Biochemist: A leucine at the very end of the target chain sits in this site, close to a pair of aspartates. The target is a 4-fold beta flower domain-containing protein from Treponema, and the binder is a nanobody, numbered sequentially rather than by an antibody scheme.

Target: MEYIFDKEGNPLGVVQGAYIRDMEGNPVGQLKGEHVHKLSGGYVGELKDGMILDMHKGTLGNAGYAENPGKGMHPMAHSPRPPVRTVFEDAWERLFDDGL

Starting nanobody: QVQLVESGGGMVQPGGSLRLSCAASGFTFRYYAMSWVRRAPGKGPEWVSVISNKGDSTSYADSVEGRFTISRDNAKNTLYLQMNSLKPEDTALYYCARLIRLGNELIFDYWGQGTQVTVSS

Backbone model:
Amino acid sequence: MEYIFDKEGNPLGVVQGAYIRDMEGNPVGQLKGEHVHKLSGGYVGELKDGMILDMHKGTLGNAGYAENPGKGMHPMAHSPRPPVRTVFEDAWERLFDDGL
Amino acid sequence: QVQLVESGGGMVQPGGSLRLSCAASGFTFRYYAMSWVRRAPGKGPEWVSVISNKGDSTSYADSVEGRFTISRDNAKNTLYLQMNSLKPEDTALYYCARLIRLGNELIFDYWGQGTQVTVSS
């Protein structure tokens, strides 16, 4: 199972097929190649080194709305990993600015 | 585990006011849009109001607009509903609900136990 972490190494969610899910199993994003979009389609960042990072590729455009993926099972708990240094901004929280 | 606990209900005369609160725990409150939904006796659920995750966008059912105000305090993990100019038809069990996005839909995935509001002369 592919996990997503913050820069401090805390688990935030998982990749499941074309979806990103939080640790409750809720879908929070969609994955198009390495490009991460909100469920509504807005660009968020890139999946790199187990993180979602704003690598300034927003000119690639938006995706459409995701198909309804349903709620999933809670991912297995994961221990924190060692911190990862990067020059890019962590973009995980942008997944949640997804409209009314 | 997600918990939503409503409070502030009670009995009030027509024209009165009440303020409902919803204490949220077990999830990152500031990530989620939240809603108030009510259920009058013998009726199905009726959506009342919704507020965005940041609190910068709100919407109301026509029956309550101008009288009710939804708000949130993300530092206290609390959702509020200020209800003014209450009418007998506002009598209901009021629920706090969390919204999630599934595809192009927003759905309520968790609900509180509700707090009773009774408006009668």
């Amino acid at each position: 199972m592919e996990y997503i972490f913050d820069k401090e190494g805390n688990p935030l969610g998982v990749v499941q097929g074309a979806y990103i899910r939080d640790m409750e199993g809720n879908p929070v994003g969609q994955l198009k190649g390495e490009h991460v979009h909100k469920l509504s389609g807005g660009y968020v960042g890139e999946l790199k080194d187990g993180m979602i990072l704003d690598m300034h590729k927003g000119t690639l455009g938006n995706a459409g709305y995701a198909e309804n993926p349903g709620k999933g099972m809670h991912p297995m708990a994961h221990s924190p990993r060692p911190p990862v240094r990067t020059v890019f901004e962590d973009a995980w929280e942008r997944l949640f600015d997804d409209g009314l | 585990q997600v918990q939503l606990v409503e409070s502030g209900g009670g009995m009030v005369q027509p024209g009165g006011s009440l303020r409902l609160s919803c204490a949220a725990s077990g999830f990152t409150f500031r990530y989620y849009a939240m809603s108030w939904v009510r259920r009058a006796p013998g009726k199905g659920p009726e959506w009342v109001s919704v507020i965005s995750n940041k609190g910068d966008s709100t919407s109301y059912a026509d029956s309550v607009e101008g009288r009710f105000t939804i708000s949130r305090d993300n530092a206290k993990n609390t959702l509020y509903l200020q209800m003014n100019s209450l009418k007998p038809e506002d009598t209901a069990l009021y629920y706090c609900a969390r919204l999630i996005r599934l595809g192009n839909e927003l759905i309520f995935d968790y609900w509180g136990q509700g707090t009773q509001v009774t408006v009668s002369s």

Structural biologist: Every effect on binding here is estimated from computed structures, and none has been tested experimentally.

Biochemist: What does L106M do in CDR3?

Structural biologist: The calculation favors it, so this variant becomes the reference, the design to beat. Leucine rests against target L100, whereas methionine only grazes G99 and L100. The contacts don't explain the gain.

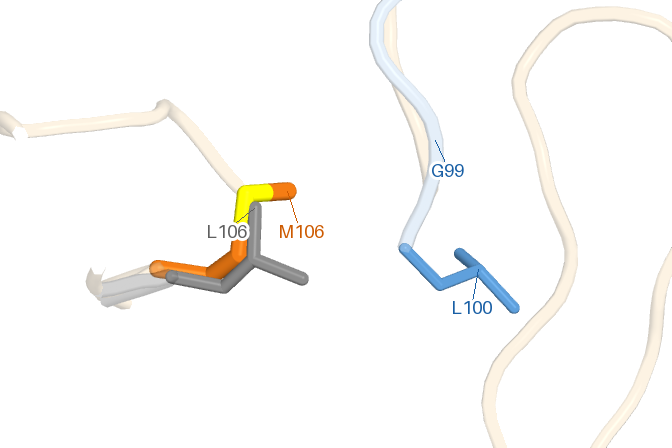
L106M beside target G99 and L100, with the old side chain gray, the new one orange and target residues blue. Throughout, dashed lines are the polar contacts of just the one model drawn; the description keeps to bonds found in a majority of the models.

Biochemist: And N53K, in CDR2?

Structural biologist: It is strongly disfavored. Asparagine hydrogen-bonds to target D97 and the backbone of F96; with lysine, the nanobody has no reliable placement. A short amide probably fits where a long, charged chain cannot.

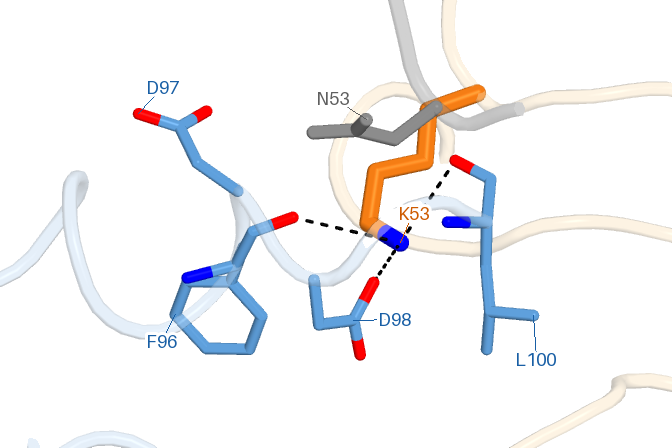
N53K with target F96, D97, D98 and L100.

Biochemist: What about A33P in CDR1?

Structural biologist: The calculation is indifferent, so alanine stays. Proline packs against target L100, which alanine hardly reaches, and binder R101 and M106 also gain packing, without a net benefit.

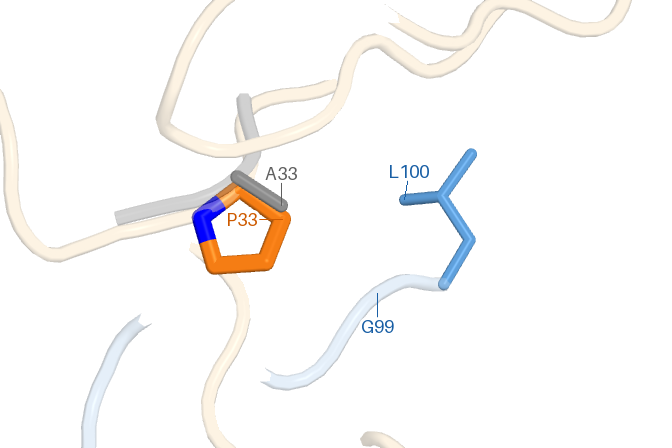
A33P near target G99 and L100.

Biochemist: Suppose we combine R30K/Y31R/L99T.

Structural biologist: That is heavily disfavored, and the pose becomes uncertain. In the reference, binder R30 and Y31 engage target E93, and Y31 also lies against target F96, while binder L99 has no lasting contact. Losing the aromatic packing may hurt, but the mutations aren't separated here.

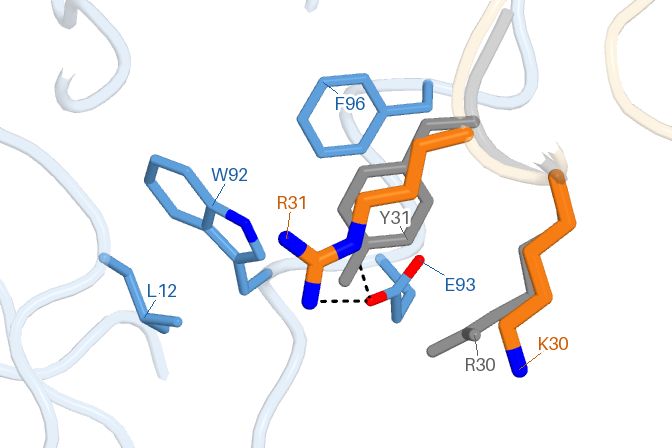
Y31R and R30K with target W92, E93 and F96.

Biochemist: How does F108Y fare in CDR3?

Structural biologist: It comes out about even and isn't adopted. Neither ring makes steady contact with the target.

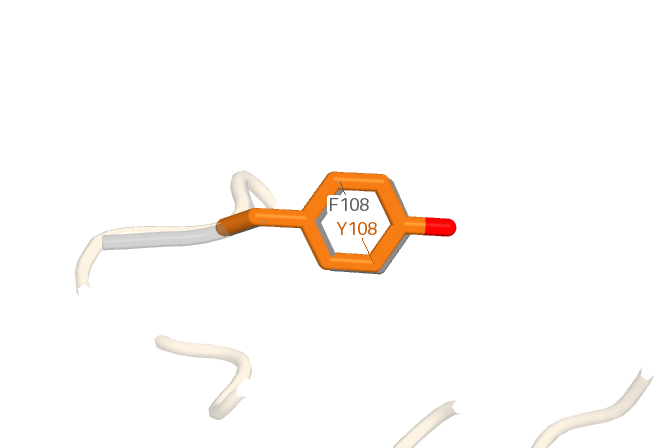
F108Y, with no target residue near enough to draw.

Biochemist: And Y32R/K54R/F108Y?

Structural biologist: The calculation strongly favors it, and all three join M106 in the new reference. At binder position 32, a hydrogen bond to target D22 becomes a salt bridge, with added packing against F96. Binder R54 keeps lysine's salt bridge to target D97 and also packs against it. Since F108Y alone was neutral, I infer that one or both arginines help, their broad, charged ends suiting these carboxylates.

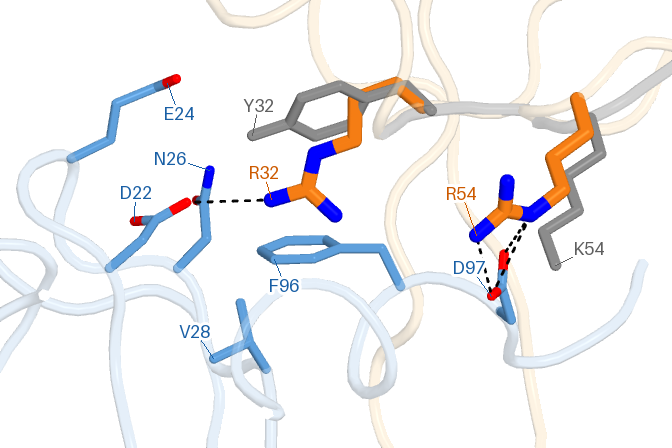
Y32R and K54R with target D22, F96 and D97.

Biochemist: What happens with L102G in CDR3?

Structural biologist: It is sharply disfavored. Leucine nestles against target P27 and G70, and with glycine no convincing complex emerges. Removing the side chain presumably sacrifices that packing and may loosen the loop.

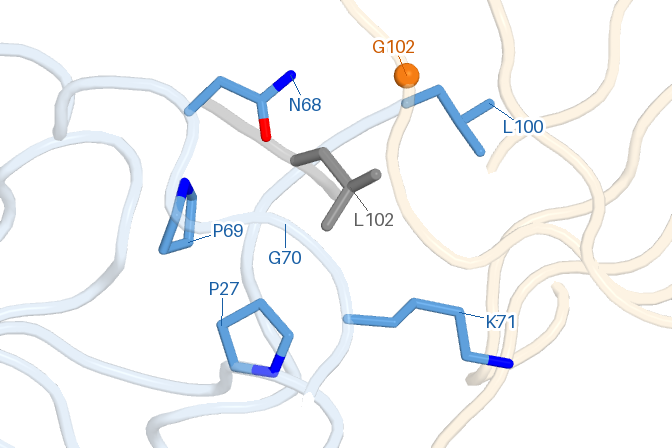
L102G laid onto the reference pose, near target P27 and G70.

Biochemist: And that mutation with two reversions, R32Y/R54K/L102G?

Structural biologist: Again the calculation strongly disfavors it, giving no dependable pose. The arginines facing target D22 and D97 go along with the leucine. L102G was already very costly alone, so this says little about the reversions.

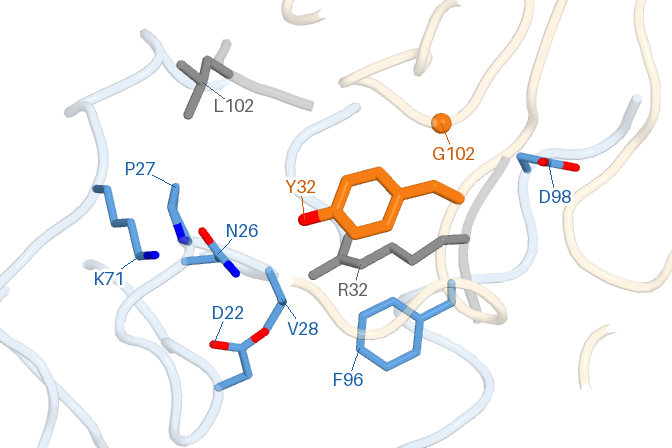
R32Y and L102G with target D22, P27 and F96.

Biochemist: What about R30K by itself?

Structural biologist: It is disfavored. Arginine forms a salt bridge with E93 on a target helix, while lysine only brushes it. The charge is unchanged, so reach or geometry probably matters.

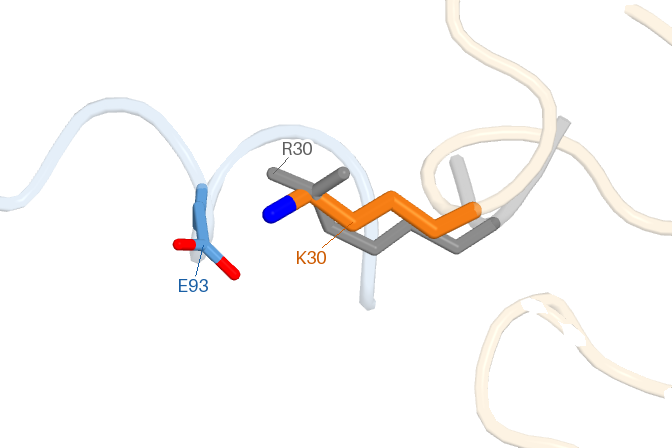
R30K beside target E93.

Biochemist: How does L102V compare with the reference?

Structural biologist: It is disfavored by a wide margin, with no trustworthy placement. Valine is hydrophobic too, but shorter and branched nearer the backbone, so it may not reproduce leucine's fit against target P27 and G70.

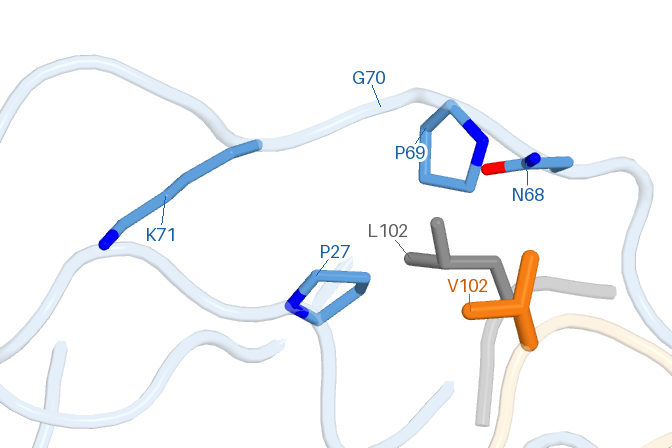
L102V near target P27, G70 and K71.

Biochemist: Take R98I/R101N/G103F, all in CDR3.

Structural biologist: The calculation heavily disfavors the set, and the pose is unresolved. It removes the arginines pairing with target E24 and D98, and puts a bulky ring where glycine skims target L39 and the Y65 to P69 loop. Lost charge pairing, crowding or both could be responsible.

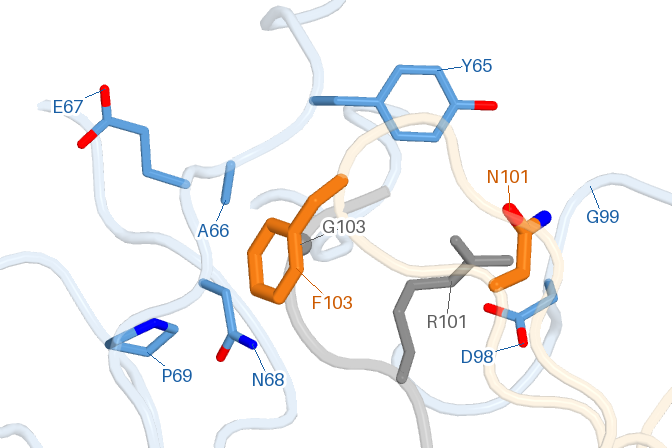
G103F and R101N with target Y65 through P69, D98 and G99.

Biochemist: And R32Y/S52T/L102I?

Structural biologist: That variant is strongly disfavored and cannot be placed with confidence. The original residues meet target D22, L100 and P27, respectively. Isoleucine might share valine's branching problem, but the accompanying mutations prevent assigning blame.

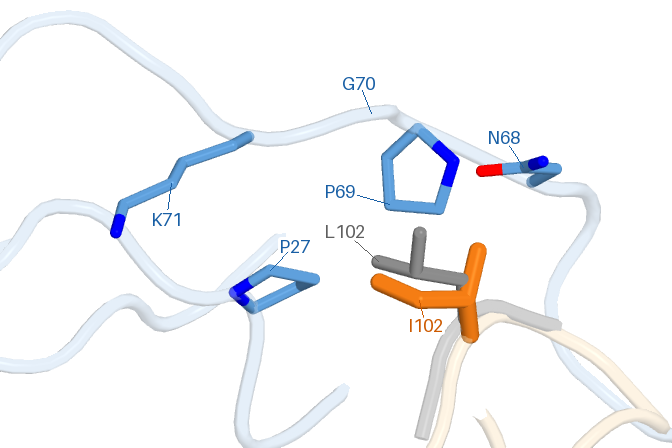
L102I near target P27, G70 and K71.

Biochemist: What does R54S do?

Structural biologist: The calculation disfavors it. Serine loses the salt bridge and packing with target D97. Binder N53 also loses its hydrogen bond to that aspartate, and binder R32 its packing against target F96, suggesting that the arginine steadies the surrounding patch.

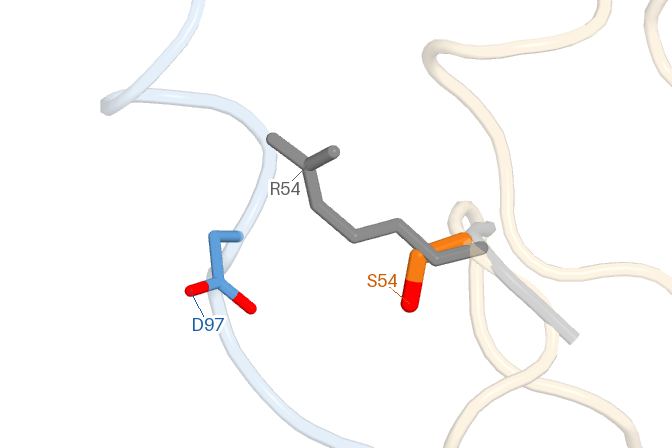
R54S beside target D97.

Biochemist: How about Y31F in CDR1?

Structural biologist: It is neither favored nor disfavored, and tyrosine stays. Phenylalanine keeps the packing against target W92, E93 and F96 but loses the hydrogen bond to E93, while binder M106 gains packing against target L100. The hydroxyl looks dispensable.

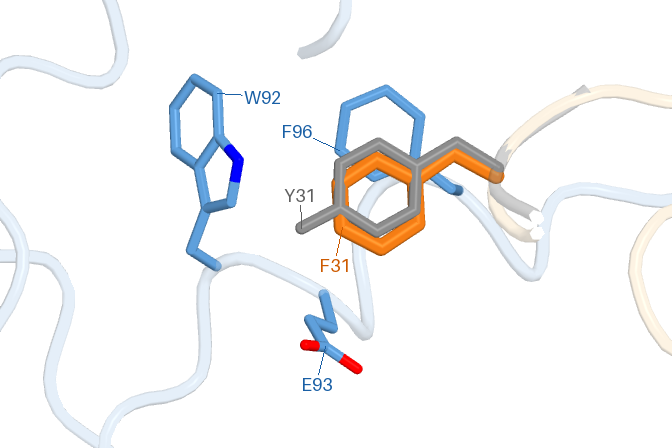
Y31F with target W92, E93 and F96.

Biochemist: And S57R/R98K/I100V?

Structural biologist: Together they are strongly disfavored. Binder position 57 still only grazes target L100, and binder K98 preserves the salt bridge to target E24. Binder I100 packs against target K71, whereas valine merely brushes N26. That loss may contribute, despite a new hydrogen bond from binder D109 to target N26, but no mutation is isolated.

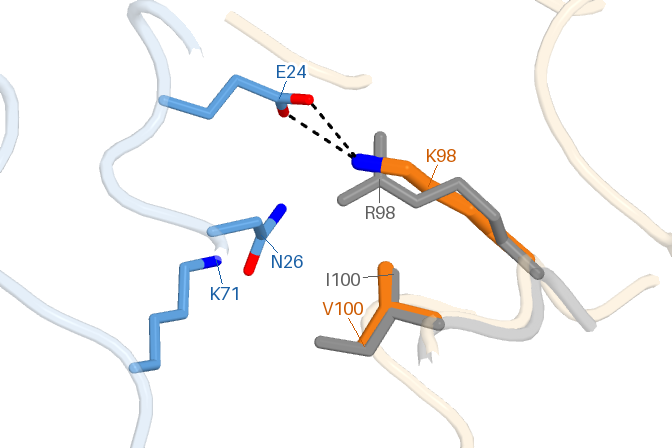
R98K and I100V with target E24, N26 and K71.

Biochemist: What of R32M/N53H/D109L, spanning all three CDRs?

Structural biologist: The calculation disfavors it greatly and finds no reliable pose. The replaced residues form salt bridges with target D22 and K71 and hydrogen bonds with F96 and D97. Methionine and leucine cannot pair with those charges, which plausibly contributes.

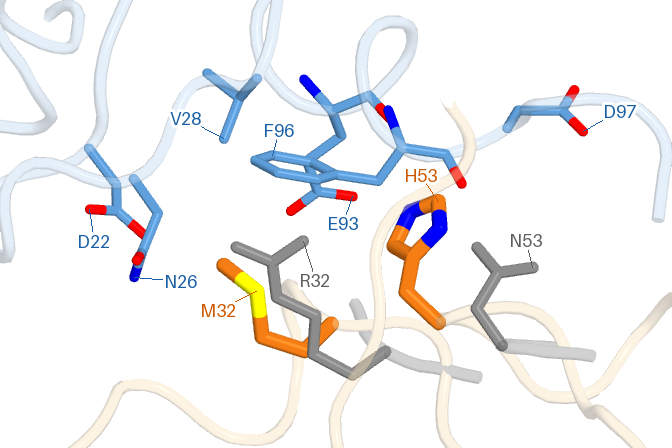
N53H and R32M with target D22, F96 and D97.

Biochemist: And A33K?

Structural biologist: It is roughly level with the reference and isn't kept. Unlike alanine, lysine packs against target D98 and L100, forms a salt bridge with D98 and hydrogen-bonds to the G99 backbone. However, binder R101 loses its backbone hydrogen bond to target D98, and packing against target L100 shifts from binder S52 to S57. Gains and losses may cancel.

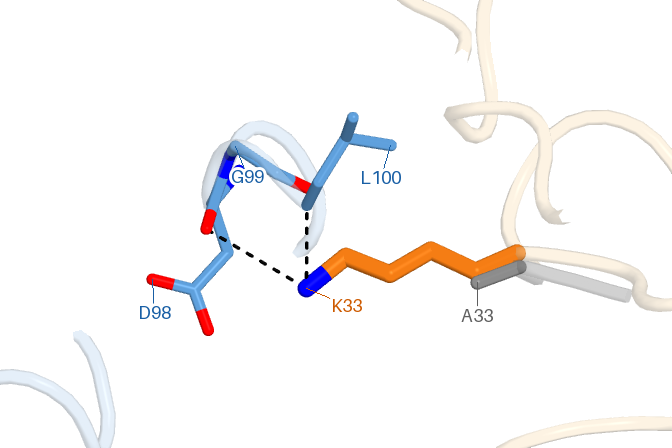
A33K with target D98, G99 and L100.

Biochemist: Which design comes out best overall?

Structural biologist: The one carrying Y32R/K54R/L106M/F108Y. The calculation strongly favors it over the start, and its interface is confidently predicted.

Its sequence is: QVQLVESGGGMVQPGGSLRLSCAASGFTFRYRAMSWVRRAPGKGPEWVSVISNRGDSTSYADSVEGRFTISRDNAKNTLYLQMNSLKPEDTALYYCARLIRLGNEMIYDYWGQGTQVTVSS

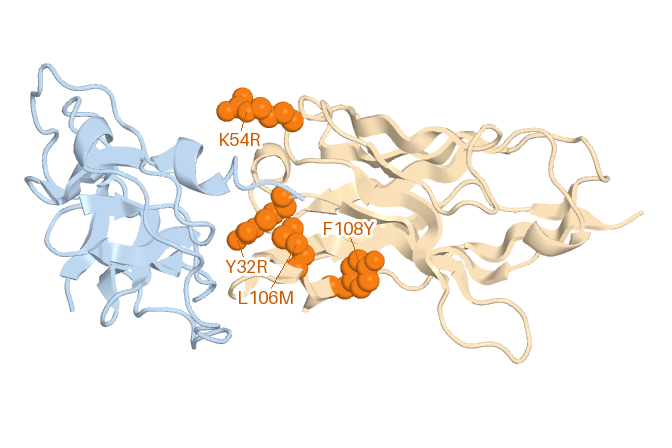
The final complex, with the target pale blue, the binder pale orange and side chains that differ from the start as orange spheres.

Biochemist: So what does this target want from a binder?

Structural biologist: The predictions favor well-placed arginines facing its acidic residues: binder R30, R32 and R54 meet target E93, D22 and D97. Binder R98, R101 and D109 pair with target E24, D98 and K71, though they were changed only in combinations. The preferred design also has leucine at 102 against target P27 and G70, a compact asparagine at 53, methionine at 106, and an aromatic ring at 31, where tyrosine and phenylalanine serve about equally.

On the binder, the predictions argue against glycine or valine at 102, lysine at 30 or 53, and serine at 54. Extra positive charge or extra contacts alone, as at position 33, bring no assured gain in predicted binding.